# A nanobody against the helical face of a PH domain

A phenylalanine lay at the heart of this site, on a helix that also presented a lysine and a glutamate, beside a short strand and an acidic loop. The target was a PH domain-containing protein from Rhabditida, and the binder a 118-residue nanobody. Every structure and binding effect described here was computed, not measured.

Target sequence: MLVNGRGLAQLCTDESYEAKLSGTLFLLQDGRWRSLHGILKANLLFLFNQPENVGVEAPCIILILEDCYMELCDDNATKRPYSFEVILKTTGRRFTFAADNFKSLERWISSLTVASLEYITITKQSFLEQLSGDEKKI

Starting nanobody: QVQLQESGGGLVQPGGSLRLSCIASGRTLDDYSVGWFRQVPGKERTFVSGIILSLDLEYYVNSVKGRFTISRDRAKNTVYLQMNSLKPEDTAVYYCAAVPVDSDEQYWGQGTQVTVSS

Residues are numbered sequentially along each chain, not by an antibody scheme. At the start, binder F37, F47, A97 and V99 gathered around target F102. Binder S33 hydrogen-bonded to target E106, and binder Y59 rested on target L72 in the strand. Each design was made from the current lead and compared with it.

## The flanks of the site

With S54V and D104E applied to the binder, predicted binding stayed flat. In CDR2, valine gave up the serine's hydrogen bond to target S110, while in CDR3 the longer glutamate kept the salt bridge to target R107. Binder I52 left target E106, but binder L55, L57 and V61 gained contacts with target V114, T113 and D74, respectively. Gains and losses may have cancelled, and the starting design remained the lead.

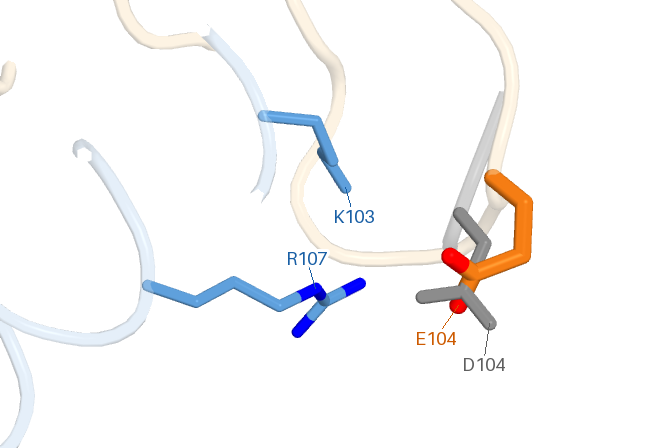
D104E near target K103 and R107, with the old side chain in gray, the new one in orange and target residues in blue. Throughout, dashed lines are the polar contacts of just the one model drawn; the text counts only contacts that most of the models share.

For Y59W with V101G, the predicted change in binding was a decrease. Binder Y59 in CDR2 had lain against target L72, whereas V101 in CDR3 had only grazed target K103. No reliable pose emerged. The larger indole may have fitted poorly, or glycine may have loosened the loop. Neither substitution was kept.

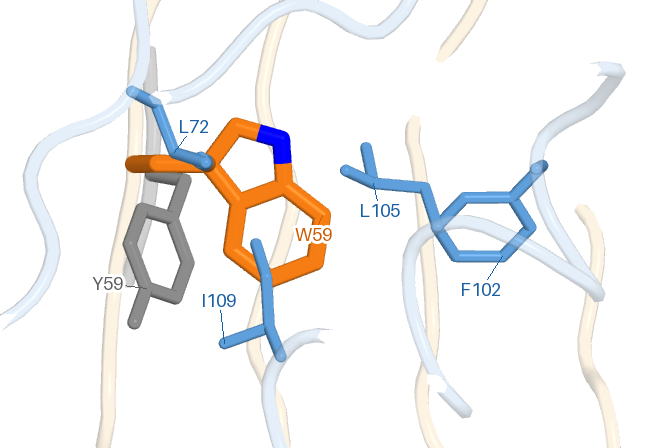
Y59W beside target L72, F102, L105 and I109.

## Around target F102 and E106

Introducing G35R and V101P raised predicted binding greatly. Glycine in CDR1 had scarcely reached target F102, but arginine lay against the ring and formed a salt bridge with target E106. Its long aliphatic stem and charged tip suited an aromatic residue next to an acid. P101 made no lasting contact, though it may have stiffened CDR3.

The pose also shifted. Binder Y59 gained a hydrogen bond to target E106, and binder L57 settled on target S110 and T113, while binder S33, F37 and I52 each lost some packing. Arginine offered the more visible explanation, but the substitutions were not tested apart. Both were carried forward in the new lead.

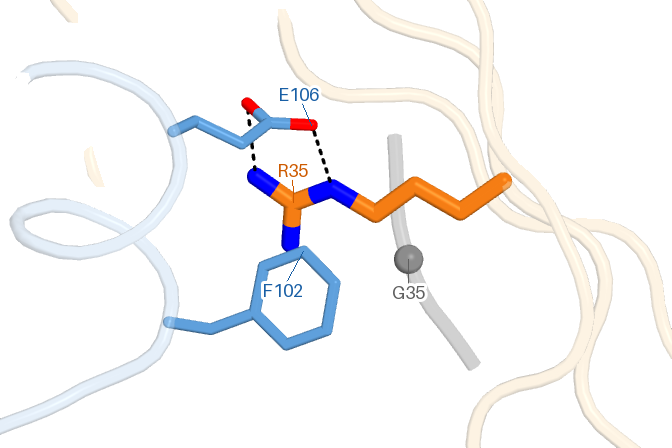
G35R with target F102 and E106.

The R35N and I52Y variant was expected to bind far more weakly than the current lead. Asparagine was short and neutral, unable to reproduce the arginine's salt bridge. Tyrosine added bulk in CDR2, where isoleucine had only brushed target E106 and S110. Without a dependable pose, the two effects could not be distinguished.

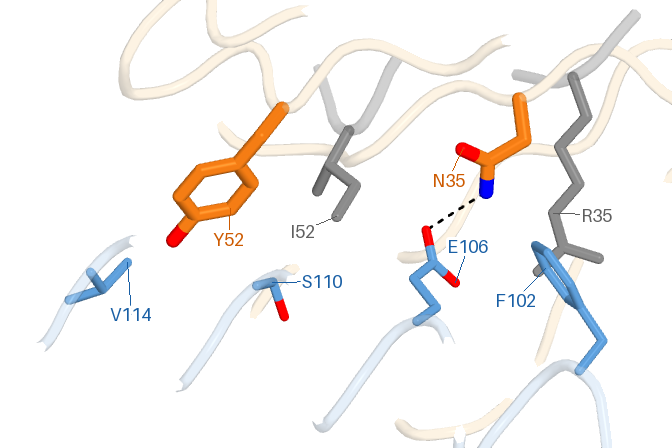
R35N and I52Y with target F102, E106, S110 and V114.

Against the current lead, S33D with Y59R was predicted to make a much poorer binder. Both original residues had hydrogen-bonded to target E106, and the tyrosine had also packed against it and against target L72, F102 and I109. The variant could not be placed with confidence. Aspartate probably set like charges together, while arginine lacked a ring to cover the hydrophobic patch.

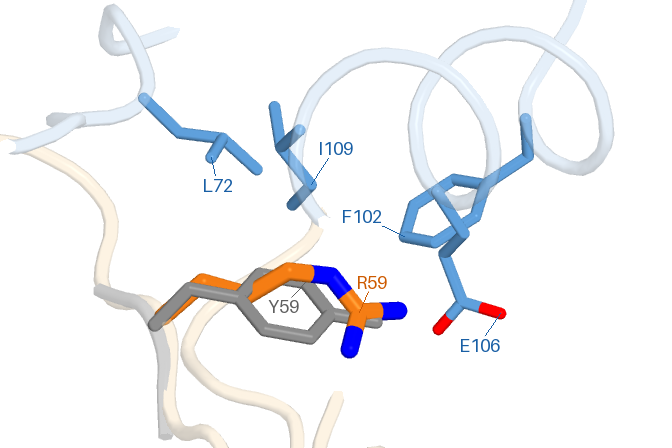
Y59R laid onto the earlier design's pose, with target L72, F102, E106 and I109.

When the binder carried I52Q and Y59L, its computed affinity fell steeply. Q52 made no steady contact. L59 still met target L72 and I109, but reached neither F102 nor E106, and the backbone hydrogen bond between binder Y60 and target L72 disappeared. This suggested that a smaller hydrophobic side chain could do only part of the tyrosine's work.

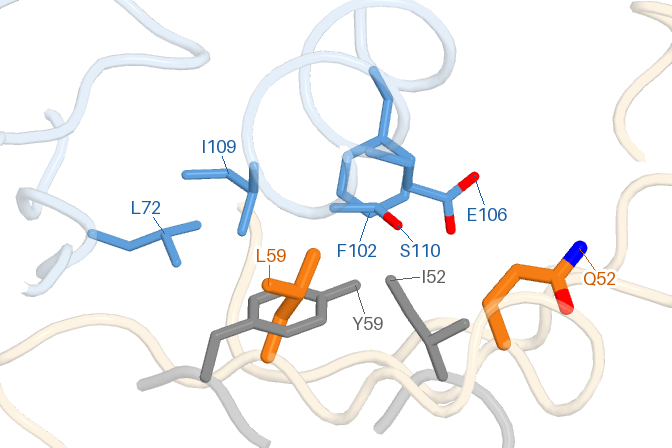
Y59L and I52Q with target L72, F102, E106, I109 and S110.

With R35S and D104N applied, predicted binding went down sharply. The pair removed the charges behind the salt bridges from binder R35 to target E106 and from binder D104 to target K103, its partner in the current lead. Serine was also too short to cover target F102 as arginine had. No credible pose was found, and the lead stood.

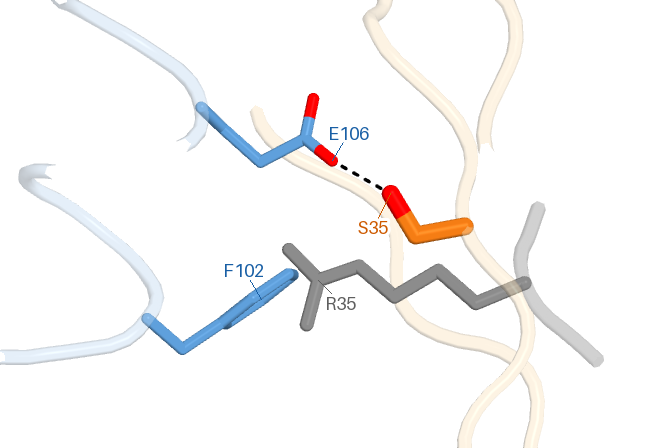
R35S with target F102 and E106.

## CDR2 and CDR3 along the helix

For L57F with D104E, the predicted change in binding was an increase. Leucine in CDR2 had touched target S110 and T113, and the broader phenylalanine extended that contact to I109, plausibly covering more of the helix. E104 exchanged the salt bridge with target K103 for packing against that residue and a hydrogen bond to its backbone.

Elsewhere, binder I52 returned to target E106 and binder F47 gained a backbone hydrogen bond to target D75. In exchange, binder Y60 lost its bond to target L72, binder K65 lost its salt bridge to target E71, and binder R35 came near the like charge of target K103. Both substitutions entered the new lead, with the credit undivided.

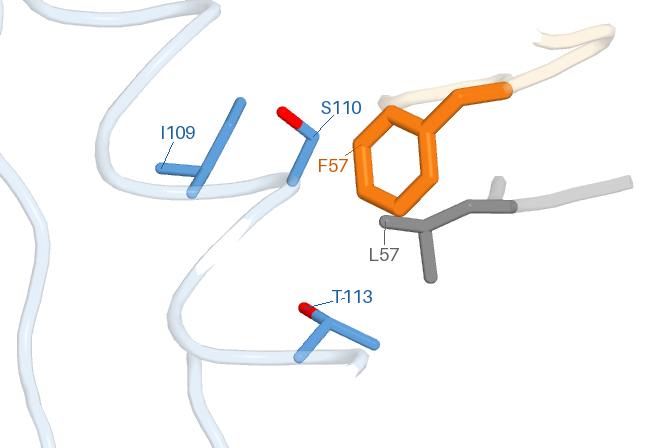
L57F with target I109, S110 and T113.

Introducing L53F and L55I lowered modelled binding greatly and left no trustworthy pose. In CDR2, L53 had made no regular contact and L55 had only skimmed target S110. Those contacts did not explain the loss, although added bulk or altered branching might have disturbed the loop.

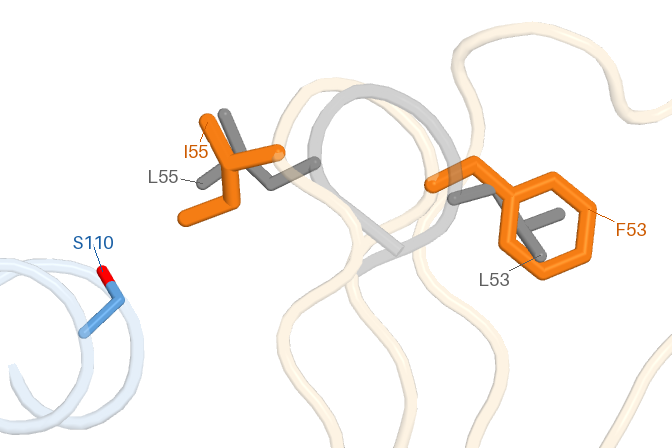
L55I and L53F laid onto the earlier design's pose, with target S110.

The F57T and E104Y variant was expected to bind far more weakly than the current lead. Small, polar threonine replaced the ring lying on target I109, S110 and T113, and a bulky neutral ring replaced the acid beside target K103. Either change could have accounted for the absence of a convincing pose.

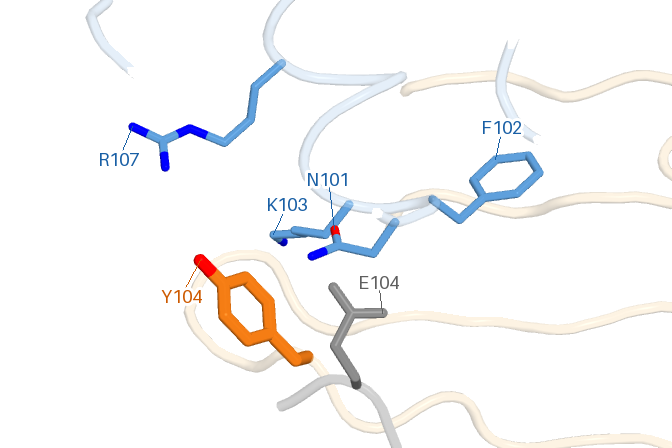
E104Y with target N101, F102, K103 and R107.

Against the current lead, F57L with D102G was predicted to make a much poorer binder. Leucine kept target S110 and T113 but lost I109. The earlier contacts of binder Y60 and K65 with the target strand returned, while hydrogen bonds from binder F47 to target D75 and binder N62 to target L72 vanished. Binder position 102 in CDR3 had no steady contact as either residue, but glycine may have made the loop more mobile, so the loss could not be assigned to leucine alone.

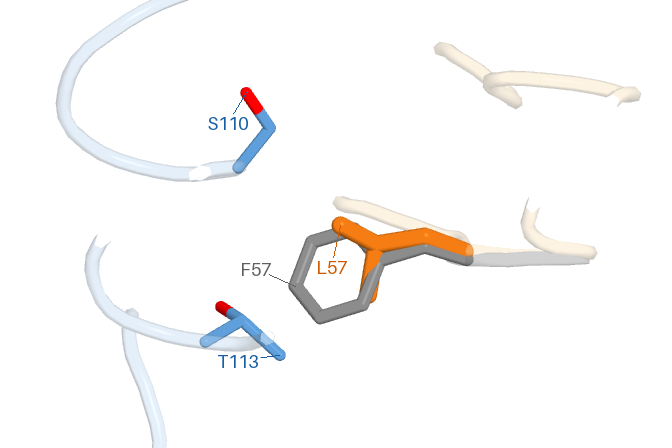
F57L with target S110 and T113, the old binder laid onto the new pose.

## The loops at the rim

When the binder carried S54V and P100E, its computed affinity dropped greatly, and no pose was dependable. S54 no longer had a steady target contact in this lead, but the backbone of P100 hydrogen-bonded to target K103. Proline's rigidity may have held that part of CDR3 in position.

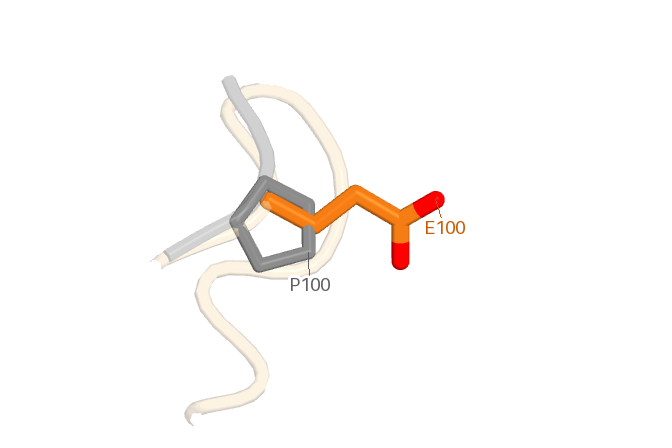
P100E laid onto the earlier design's pose, with no target residue near enough to draw.

With E58I and D102G applied, predicted binding went far down. Neither binder acid, in CDR2 or CDR3, had consistently touched the target, yet the variant found no reliable pose. Direct contacts offered no explanation, leaving loop shape or overall charge as possibilities.

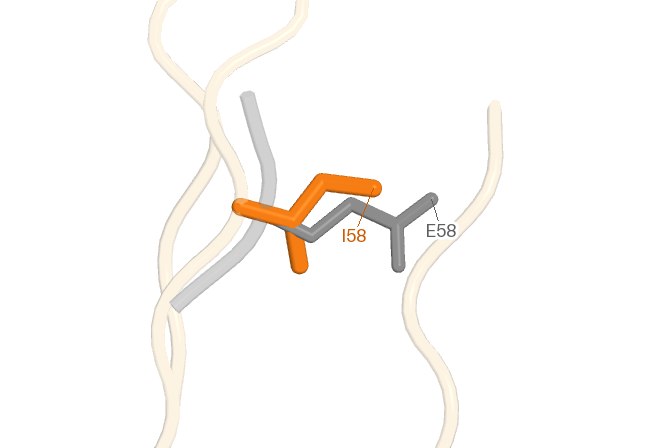
E58I laid onto the earlier design's pose, with no target residue near enough to draw.

For S54V with L55I, the predicted change in binding was a large decrease, again without a secure pose. Little direct contact was at stake beyond the light touch of binder L55 on target S110. Adjacent β-branched residues may have strained the CDR2 turn. S54V had been tolerated in an earlier design, though with a different partner substitution and pose.

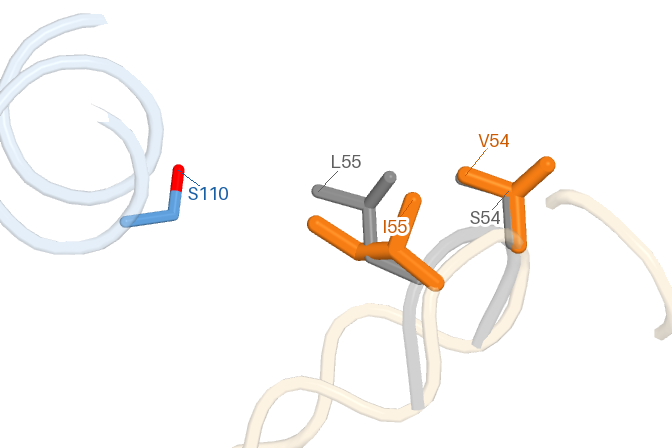
L55I and S54V laid onto the earlier design's pose, with target S110.

Introducing I51W and D102G lowered modelled binding severely. Isoleucine in CDR2 had made no stable target contact, and tryptophan only grazed target F102 and E106 in a different pose. Binder G102 remained out of steady contact. The indole may have disrupted the nanobody's own packing, but every design containing D102G had fared badly, so glycine was also suspect.

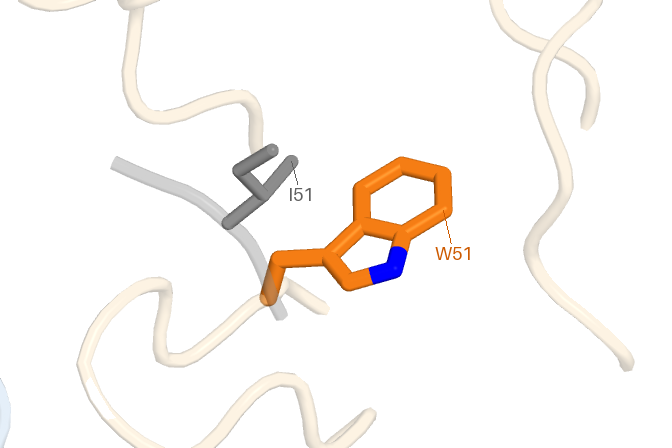
I51W, with no target residue near enough to draw.

## Between strand and helix

The L55A and Y59F variant was expected to bind more weakly than the current lead. Alanine gave up the faint contact with target S110. Phenylalanine preserved the packing on target L72, F102, E106 and I109 but lacked the hydroxyl that had bonded to E106. The ring thus appeared sufficient for the packing, and the missing hydrogen bond was a plausible cost, although L55A may have contributed. Neither substitution was retained.

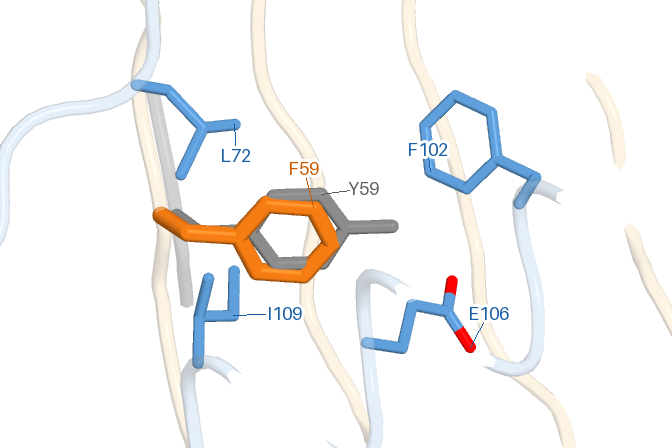
Y59F with target L72, F102, E106 and I109.

## The interface as a whole

The best design carried G35R, L57F, V101P and D104E. It had a confidently modelled interface and was predicted to bind far better than the starting nanobody.

Final nanobody: QVQLQESGGGLVQPGGSLRLSCIASGRTLDDYSVRWFRQVPGKERTFVSGIILSLDFEYYVNSVKGRFTISRDRAKNTVYLQMNSLKPEDTAVYYCAAVPPDSEEQYWGQGTQVTVSS

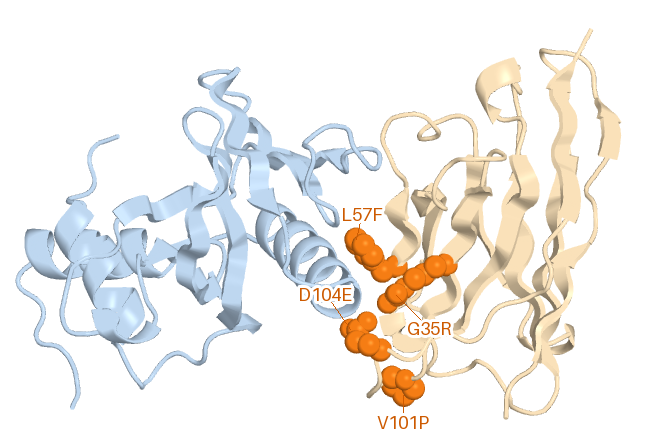
The final complex, with the target in pale blue, the binder in pale orange and side chains that differ from the start as orange spheres.

The predictions favored a binder that enclosed target F102 while supplying polar partners to target E106. Binder R35 and Y59 did both, supported by F37 and F47 on the ring and by the hydroxyl of S33 on the acid. An aromatic residue at binder position 57 suited target I109, S110 and T113. Binder P100 and E104 engaged target K103, while framework residues T46, F47 and V61 to S63 held the target stretch from L72 to D75.

The predictions disfavored designs with a short neutral residue at binder position 35, an acid at 33, a replacement for tyrosine at 59, or a smaller side chain at 57. They also argued against new glycines in CDR3 and added bulk or β-branching in CDR2 at positions 51 to 55, even where target contact was slight. Because substitutions came in pairs, these preferences remained inferences about each position.